# Binding the Sheet and Helix of a PsbP-Related Protein

The surface in question is a stretch of beta sheet, rich in hydrophobic side chains and flanked by a helix and loops, on a PsbP-related protein from Methanothermobacter. An 89-residue minibinder covers it.

Target sequence: MAAVADPASVESSGNIVTLVIIQSIPLPSGKTLKDVYDETYRSFEQESGYQLISERTLTIDGVTAYENIHRINVDGVTKQERATWLEKNGKIYVILCGTSPERFDAENRNFDLITYSFQVK

Starting binder: QSRRFLRPLLLGFLSEYGGRSMREIIEKVEELAQELRERGPSEDETRTVEIETEDGEEELEAELRFLSEDAFVFTFPDEDLTIAVVLPN

Predicted structure:
């Protein structure tokens, strides 16, 4: 059973590719969603070009979700991304939304629409 | 405009926990989206996408949906993966 957000909410962007990626994996045995989230970003803090902007906790589809907003430099270009992590039915779902830092605020409403409409079917 | 790639950070997210490495798929999806825009809008379709992996070429089935002249959705049902791409003007 595939989980889907409605990609039709994504609008044409300016001069940087805007991506929305939804992927899932089984929750690793013996770990919580928070464990996996923390391990991931602890690892990324060691990477050159990563910059944390903010983290917060949300409620999506009745479950606790974790949000990480960050910047990353790739090939001399800075992208700003918002990753929302949640767990349902033994699977971790990550909704990754990214665009340029300059367009991020303008695209946030589309990212909100995709993220808050997310459902495991 | 310079081509944009998702960074190794994204690739590290899920591959460490059994998810598929995303770098090759995302690179191919962005490449295909540019090609599709150049051809112009067409009907939704299913197609086979070839990617290069550490173990050689791999074929993935994708469902393609055209949202607009600049926006495309690739759904890889066997991979539990959906990628929406909006290309710049």
């Amino acid at each position: 059973m595939a989980a889907v957000a409605d990609p039709a909410s994504v609008e044409s962007s300016g001069n940087i590719v805007t991506l929305v990626i939804i992927q899932s994996i089984p929750l690793p045995s013996g770990k919580t969603l928070k464990d996996v989230y923390d391990e991931t970003y602890r690892s990324f803090e060691q990477e050159s070009g990563y910059q944390l902007i903010s983290e917060r906790t949300l409620t999506i589809d009745g479950v606790t979700a974790y949000e990480n907003i960050h910047r990353i430099n790739v090939d001399g270009v800075t992208k700003q991304e918002r990753a929302t992590w949640l767990e349902k039915n033994g699977k971790i779902y990550v909704i990754l939304c990214g665009t340029s830092p300059e367009r991020f605020d303008a695209e946030n409403r589309n990212f909100d629409l995709i993220t808050y409409s997310f459902q495991v079917k | 405009q310079s081509r944009r790639f998702l960074r190794p950070l994204l690739l590290g997210f899920l591959s460490e926990y059994g998810g598929r490495s995303m770098r090759e798929i995302i690179e191919k999806v962005e490449e295909l989206a540019q090609e599709l825009r150049e051809r112009g809008p067409s009907e939704d379709e299913t197609r086979t996408v070839e990617i290069e992996t550490e173990d050689g070429e791999e074929e993935l089935e994708a469902e393609l949906r055209f949202l607009s002249e600049d926006a495309f959705v690739f759904t890889f049902p066997d991979e539990d993966l959906t990628i929406a791409v909006v290309l710049p003007n």

The binder's fourth strand pairs with the target's backbone at T18, V20 and I22, while its first helix rests against target residues including F44, V94 and L96. Every structure and outcome here is computed rather than measured, so real binding may differ. Each design makes one swap in the parent sequence, meaning the best binder so far.

## The end of the first helix

Q: What is the predicted effect on binding of G to D at position 19?

A: None. This loop glycine only grazes target Q23 and I25, and aspartate finds no lasting partner. The binder shifts, and its Y17 leaves target V36 and E39 at no apparent cost. Glycine stays.

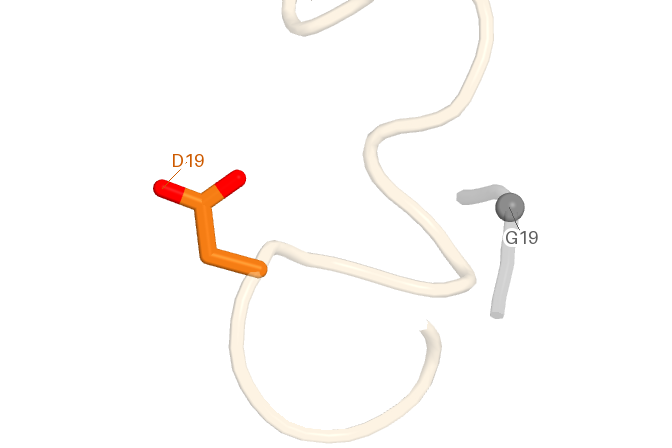
G to D at position 19, with the old binder overlaid on the new pose, the old residue gray and the new orange; target residues, blue in close-ups, are too distant to appear. Here and below, any dashes link polar atoms that lie close in one sampled model; the text goes by what most predictions agree on, which may be fewer bonds.

Q: Is binding lost with Y to P at position 17?

A: Yes, predicted binding declines. Tyrosine lies against target I25, P28 and V36 and hydrogen-bonds to E39; proline keeps none of this. The binder moves, gaining some contacts elsewhere while its fourth strand loses packing against target L19 and I21.

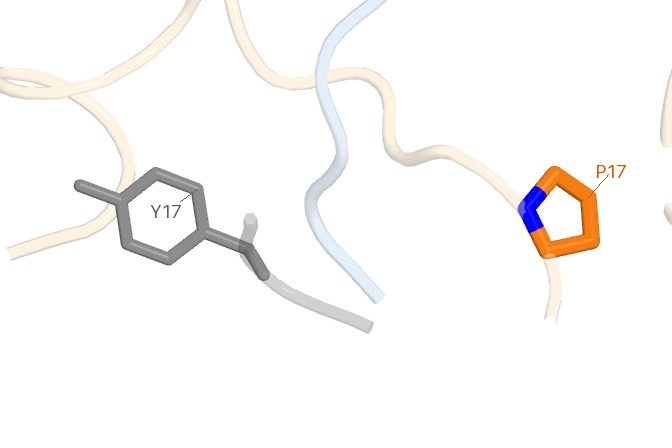
Y to P at position 17, overlaid, with no target residue near enough to draw.

Q: Would Y to I at position 17 bind more weakly than the parent sequence, or more strongly?

A: Probably neither; the predictions are roughly equal. Isoleucine also gives up tyrosine's contacts and merely brushes target Q23. Proline's penalty may therefore come from disturbing the helix backbone. Tyrosine stays.

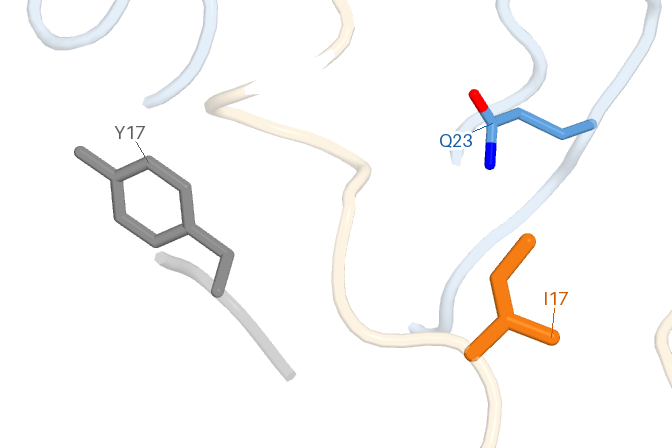
Y to I at position 17, overlaid, beside target Q23.

## The paired strand and the helix face

Q: What verdict describes the expected binding consequence of A to L at position 84?

A: Improvement. Both residues form a backbone hydrogen bond with target V20, but leucine also packs against that valine, plausibly reinforcing the strand pairing. As the binder resettles, its F5 meets target P28 and its L10 meets target F44, while its F13 and Y17 lose contacts. L84 joins the parent sequence.

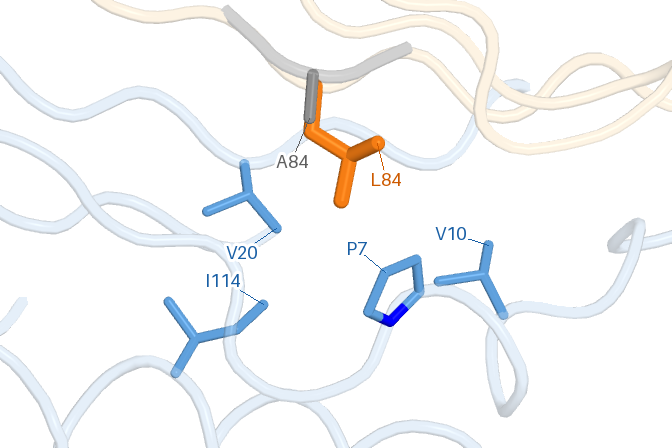
A to L at position 84, with target P7, V10, V20 and I114.

Q: Does L to F at position 9 cost any binding?

A: No, it is predicted to hold. Leucine has no stable contact at this stage, whereas the larger ring reaches target I72. Binder F13 gains packing on the target's helix, but binder F5 leaves target P28, so the changes may cancel. Leucine stays.

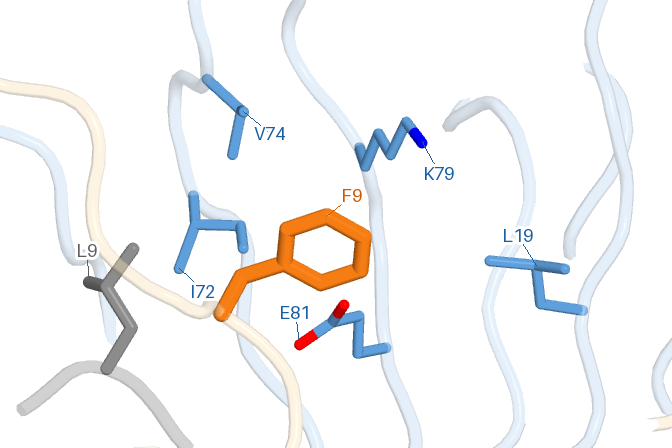
L to F at position 9, overlaid, with target I72, V74 and E81.

Q: Is L to Q at position 14 expected to weaken binding, or strengthen it?

A: Probably neither. In this parent sequence leucine only skims target Q23, so there seems little to lose when polar glutamine makes no lasting contact. The swap is not kept.

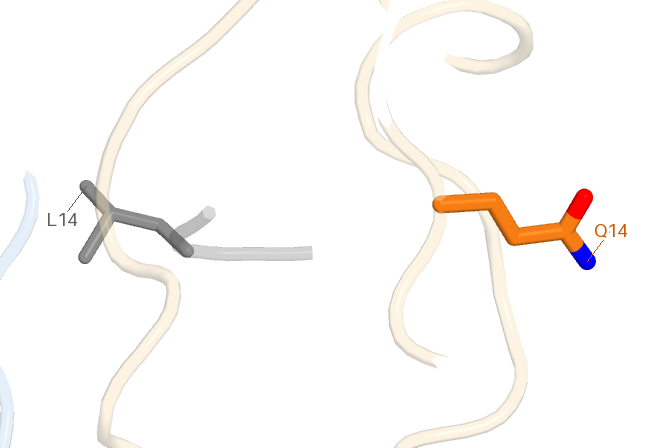
L to Q at position 14, overlaid, with no target residue in drawing range.

Q: What does P to S at position 88 bring to modelled binding?

A: Improvement. Proline, just past the fourth strand, rests on target N15, I16 and V17. Serine has the backbone NH that proline lacks, plus a hydroxyl, and it bonds to the backbone of target N15 through both main chain and side chain. This may fasten the strand's end. In the shifted pose, binder Q34 bonds to target G14, and binder E30 and V85 meet target I16, though some other packing goes. S88 is carried forward.

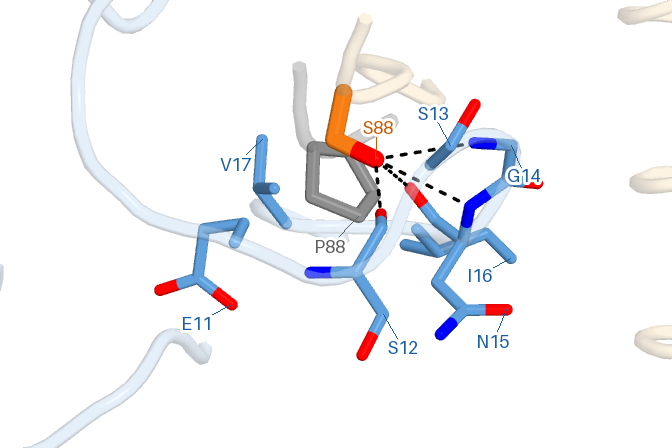
P to S at position 88, with target G14, N15, I16 and V17.

Q: Is binding lost with V to I at position 86?

A: Yes, it is predicted to fall. Both residues pair with and pack against target V17 and T18, so the local contacts don't explain it. The extra bulk may nudge the binder, whose Q34 and S88 each lose a hydrogen bond to the target's backbone, at G14 and N15 respectively.

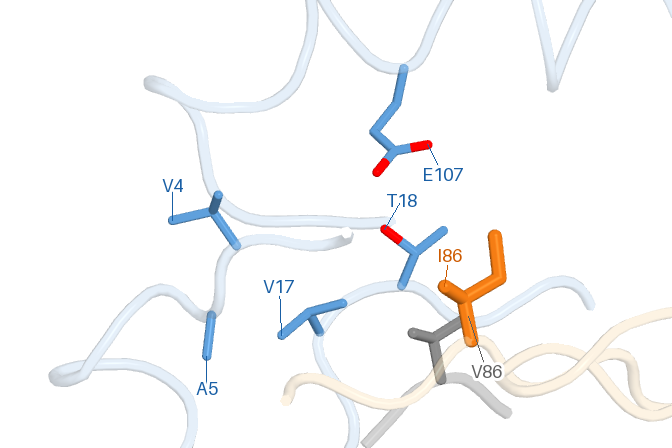
V to I at position 86, with target V17 and T18.

## The opening loop and the second helix

Q: Would P to S at position 8 bind more weakly than the parent sequence, or more strongly?

A: More strongly, the prediction says. This loop proline has no settled contact, while serine hydrogen-bonds to target E81. The pose changes, and binder F5 settles against target I16, K79 and T99. The new bond, a freer backbone or both could be responsible. S8 enters the parent sequence.

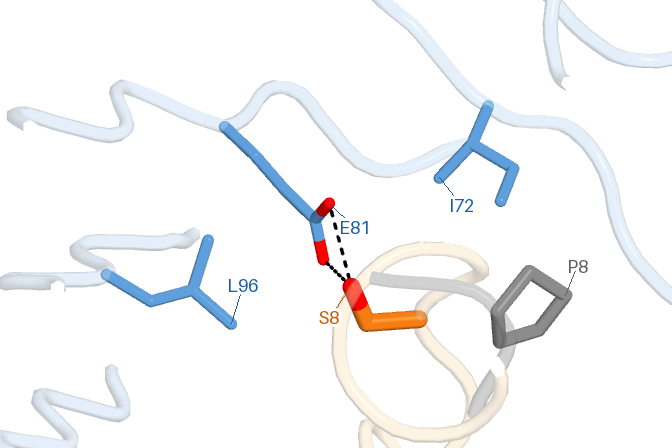
P to S at position 8, overlaid, with target I72, E81 and L96.

Q: What computed change in binding follows F to W at position 5?

A: None. Phenylalanine sits among target I16, L19, K79, G98 and T99. Tryptophan keeps these neighbours, adds target V17 and hydrogen-bonds to the backbone of I16. Either ring apparently fills the site adequately, and phenylalanine stays.

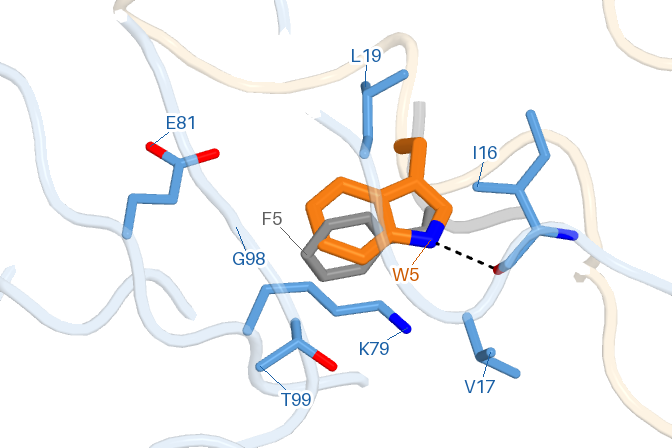
F to W at position 5, with target I16, V17, L19, K79, G98 and T99.

Q: Does binding suffer with E to D at position 30?

A: No, it is preserved in the prediction. Both acidic side chains reach from the second helix to target I16, so the shorter one seems sufficient. Added contacts from binder R20 and M22 to target Q23 bring no clear gain, and glutamate stays.

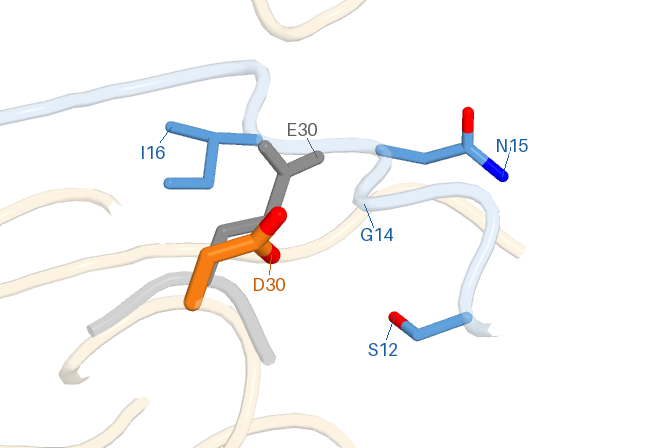
E to D at position 30, with target G14, N15 and I16.

## The strand and the surrounding rim

Q: Would returning from L to A at position 84 make binding weaker, or stronger?

A: Weaker, by prediction. The backbone bond to target V20 survives, but the side-chain packing disappears, and binder F5 loses target I16, K79 and T99. Leucine outperforms alanine in two backgrounds, which supports a role for covering that valine.

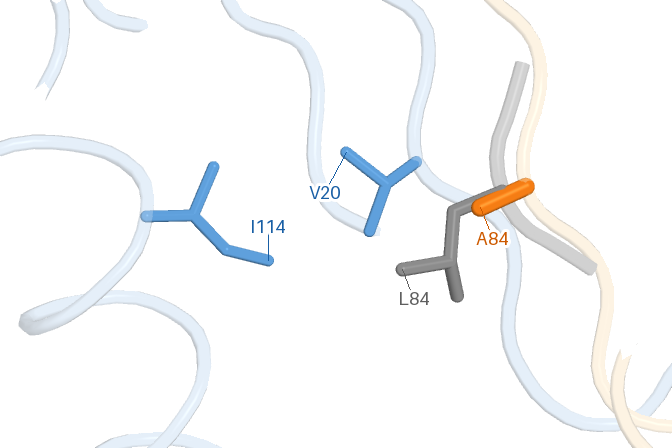
L to A at position 84, with target V20 and I114.

Q: Which word sums up predicted binding after S to Q at position 2?

A: Decline. Serine, near the binder's N-terminus, makes only glancing contact with target D75, and glutamine holds on to nothing. So small a difference leaves the result unexplained.

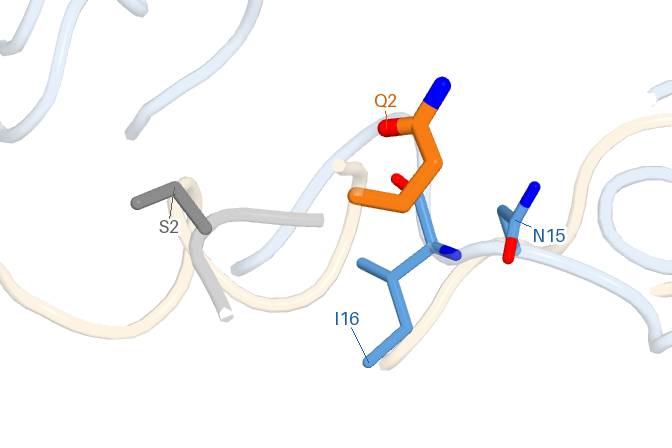
S to Q at position 2, overlaid, with target N15 and I16.

Q: Is binding lost with S to L at position 88?

A: Yes, modelled binding drops. Leucine keeps the main-chain bond to target N15 and leans on N15 and V17, but it cannot replace the hydroxyl's hydrogen bond. Binder F5 also loses packing as the pose moves. A small polar side chain appears to suit this loop better.

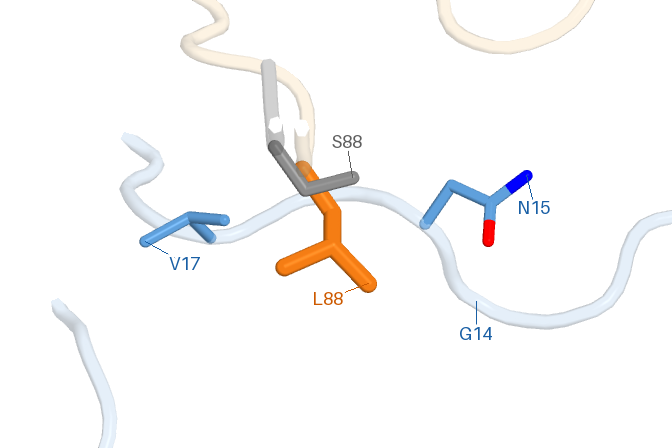
S to L at position 88, with target G14, N15 and V17.

Q: Would L to P at position 9 loosen binding, or tighten it?

A: Probably neither; the two are computed to be about equal. Leucine now touches target F44, E47 and I72, and proline retains F44 and I72. Position 9 begins the helix, where proline is generally easier to accommodate, which may explain the contrast with position 17. Leucine stays.

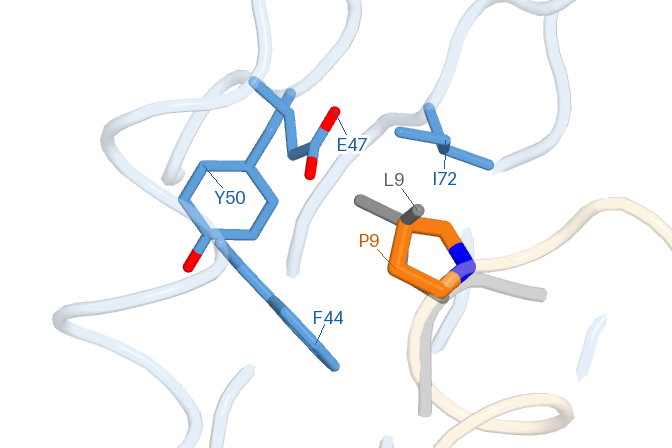
L to P at position 9, with target F44, E47, Y50 and I72.

Q: What effect on binding is expected from R to N at position 7?

A: None. Arginine lies against target V74, while asparagine instead makes a backbone hydrogen bond with target K79, seemingly an even trade. The parent sequence is unchanged.

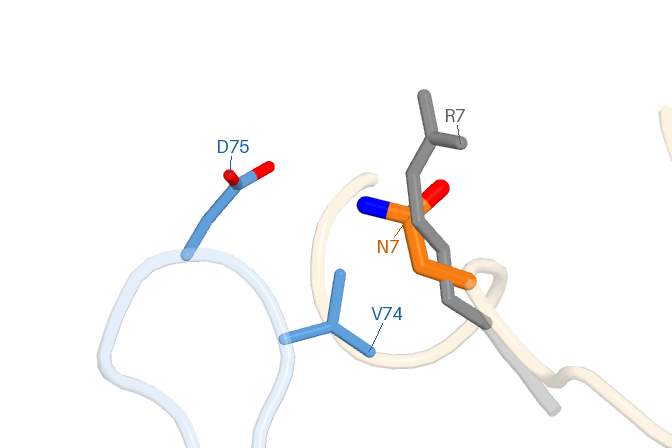
R to N at position 7, with target V74 and D75.

Q: Does E to L at position 30 give up any binding?

A: Yes, a decline is predicted. Glutamate rests on target I16, whereas leucine only just reaches V17 and L19. The shifted binder gains contacts along its fourth strand, but its F5 loses target I16 and T99, and its S8 loses target E81. Those loop losses may outweigh the gains.

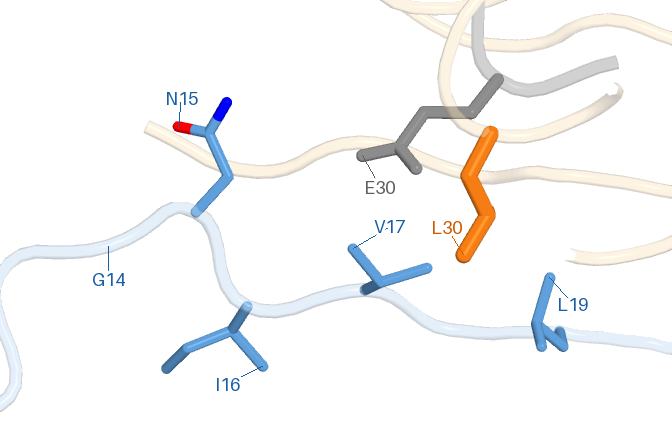
E to L at position 30, with target I16, V17 and L19.

## The whole interface

The best design combines A to L at position 84, P to S at position 88 and P to S at position 8. It is predicted to be far better than the starting binder, and its interface is modelled with confidence.

Final binder: QSRRFLRSLLLGFLSEYGGRSMREIIEKVEELAQELRERGPSEDETRTVEIETEDGEEELEAELRFLSEDAFVFTFPDEDLTILVVLSN

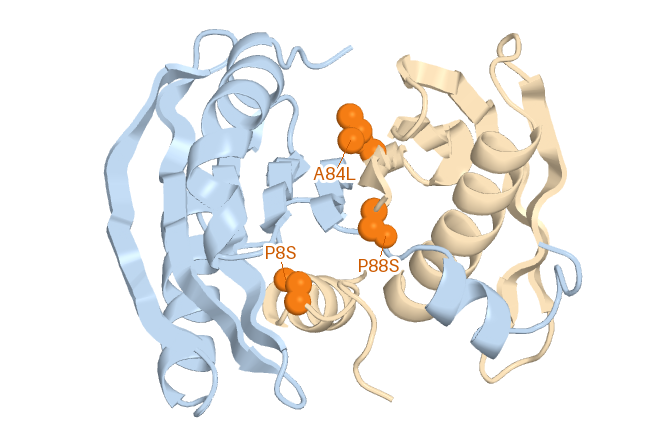
The final complex, with the target pale blue, the binder pale orange and the changed side chains as orange spheres.

The predictions favor a binder whose positions 82, 84 and 86 pair with the target's strand, with leucine at 84 to cover target V20 and valine rather than isoleucine at 86. They favor small hydrogen-bonding side chains at 88 and 8, facing target N15 and E81, and either phenylalanine or tryptophan serves at 5. Hydrophobic binder residues 10, 11 and 13 cover the target's sheet and helix, though no swap tests them.

Binder positions 7, 9, 14 and 19 tolerate the swaps tried. The predictions argue against proline at 17, alanine at 84, leucine at 88, glutamine at 2, and leucine in place of an acidic residue at 30. Added hydrophobic bulk appears to help only in the right place, and it is worth checking whether a swap anywhere pulls binder F5 away from its site.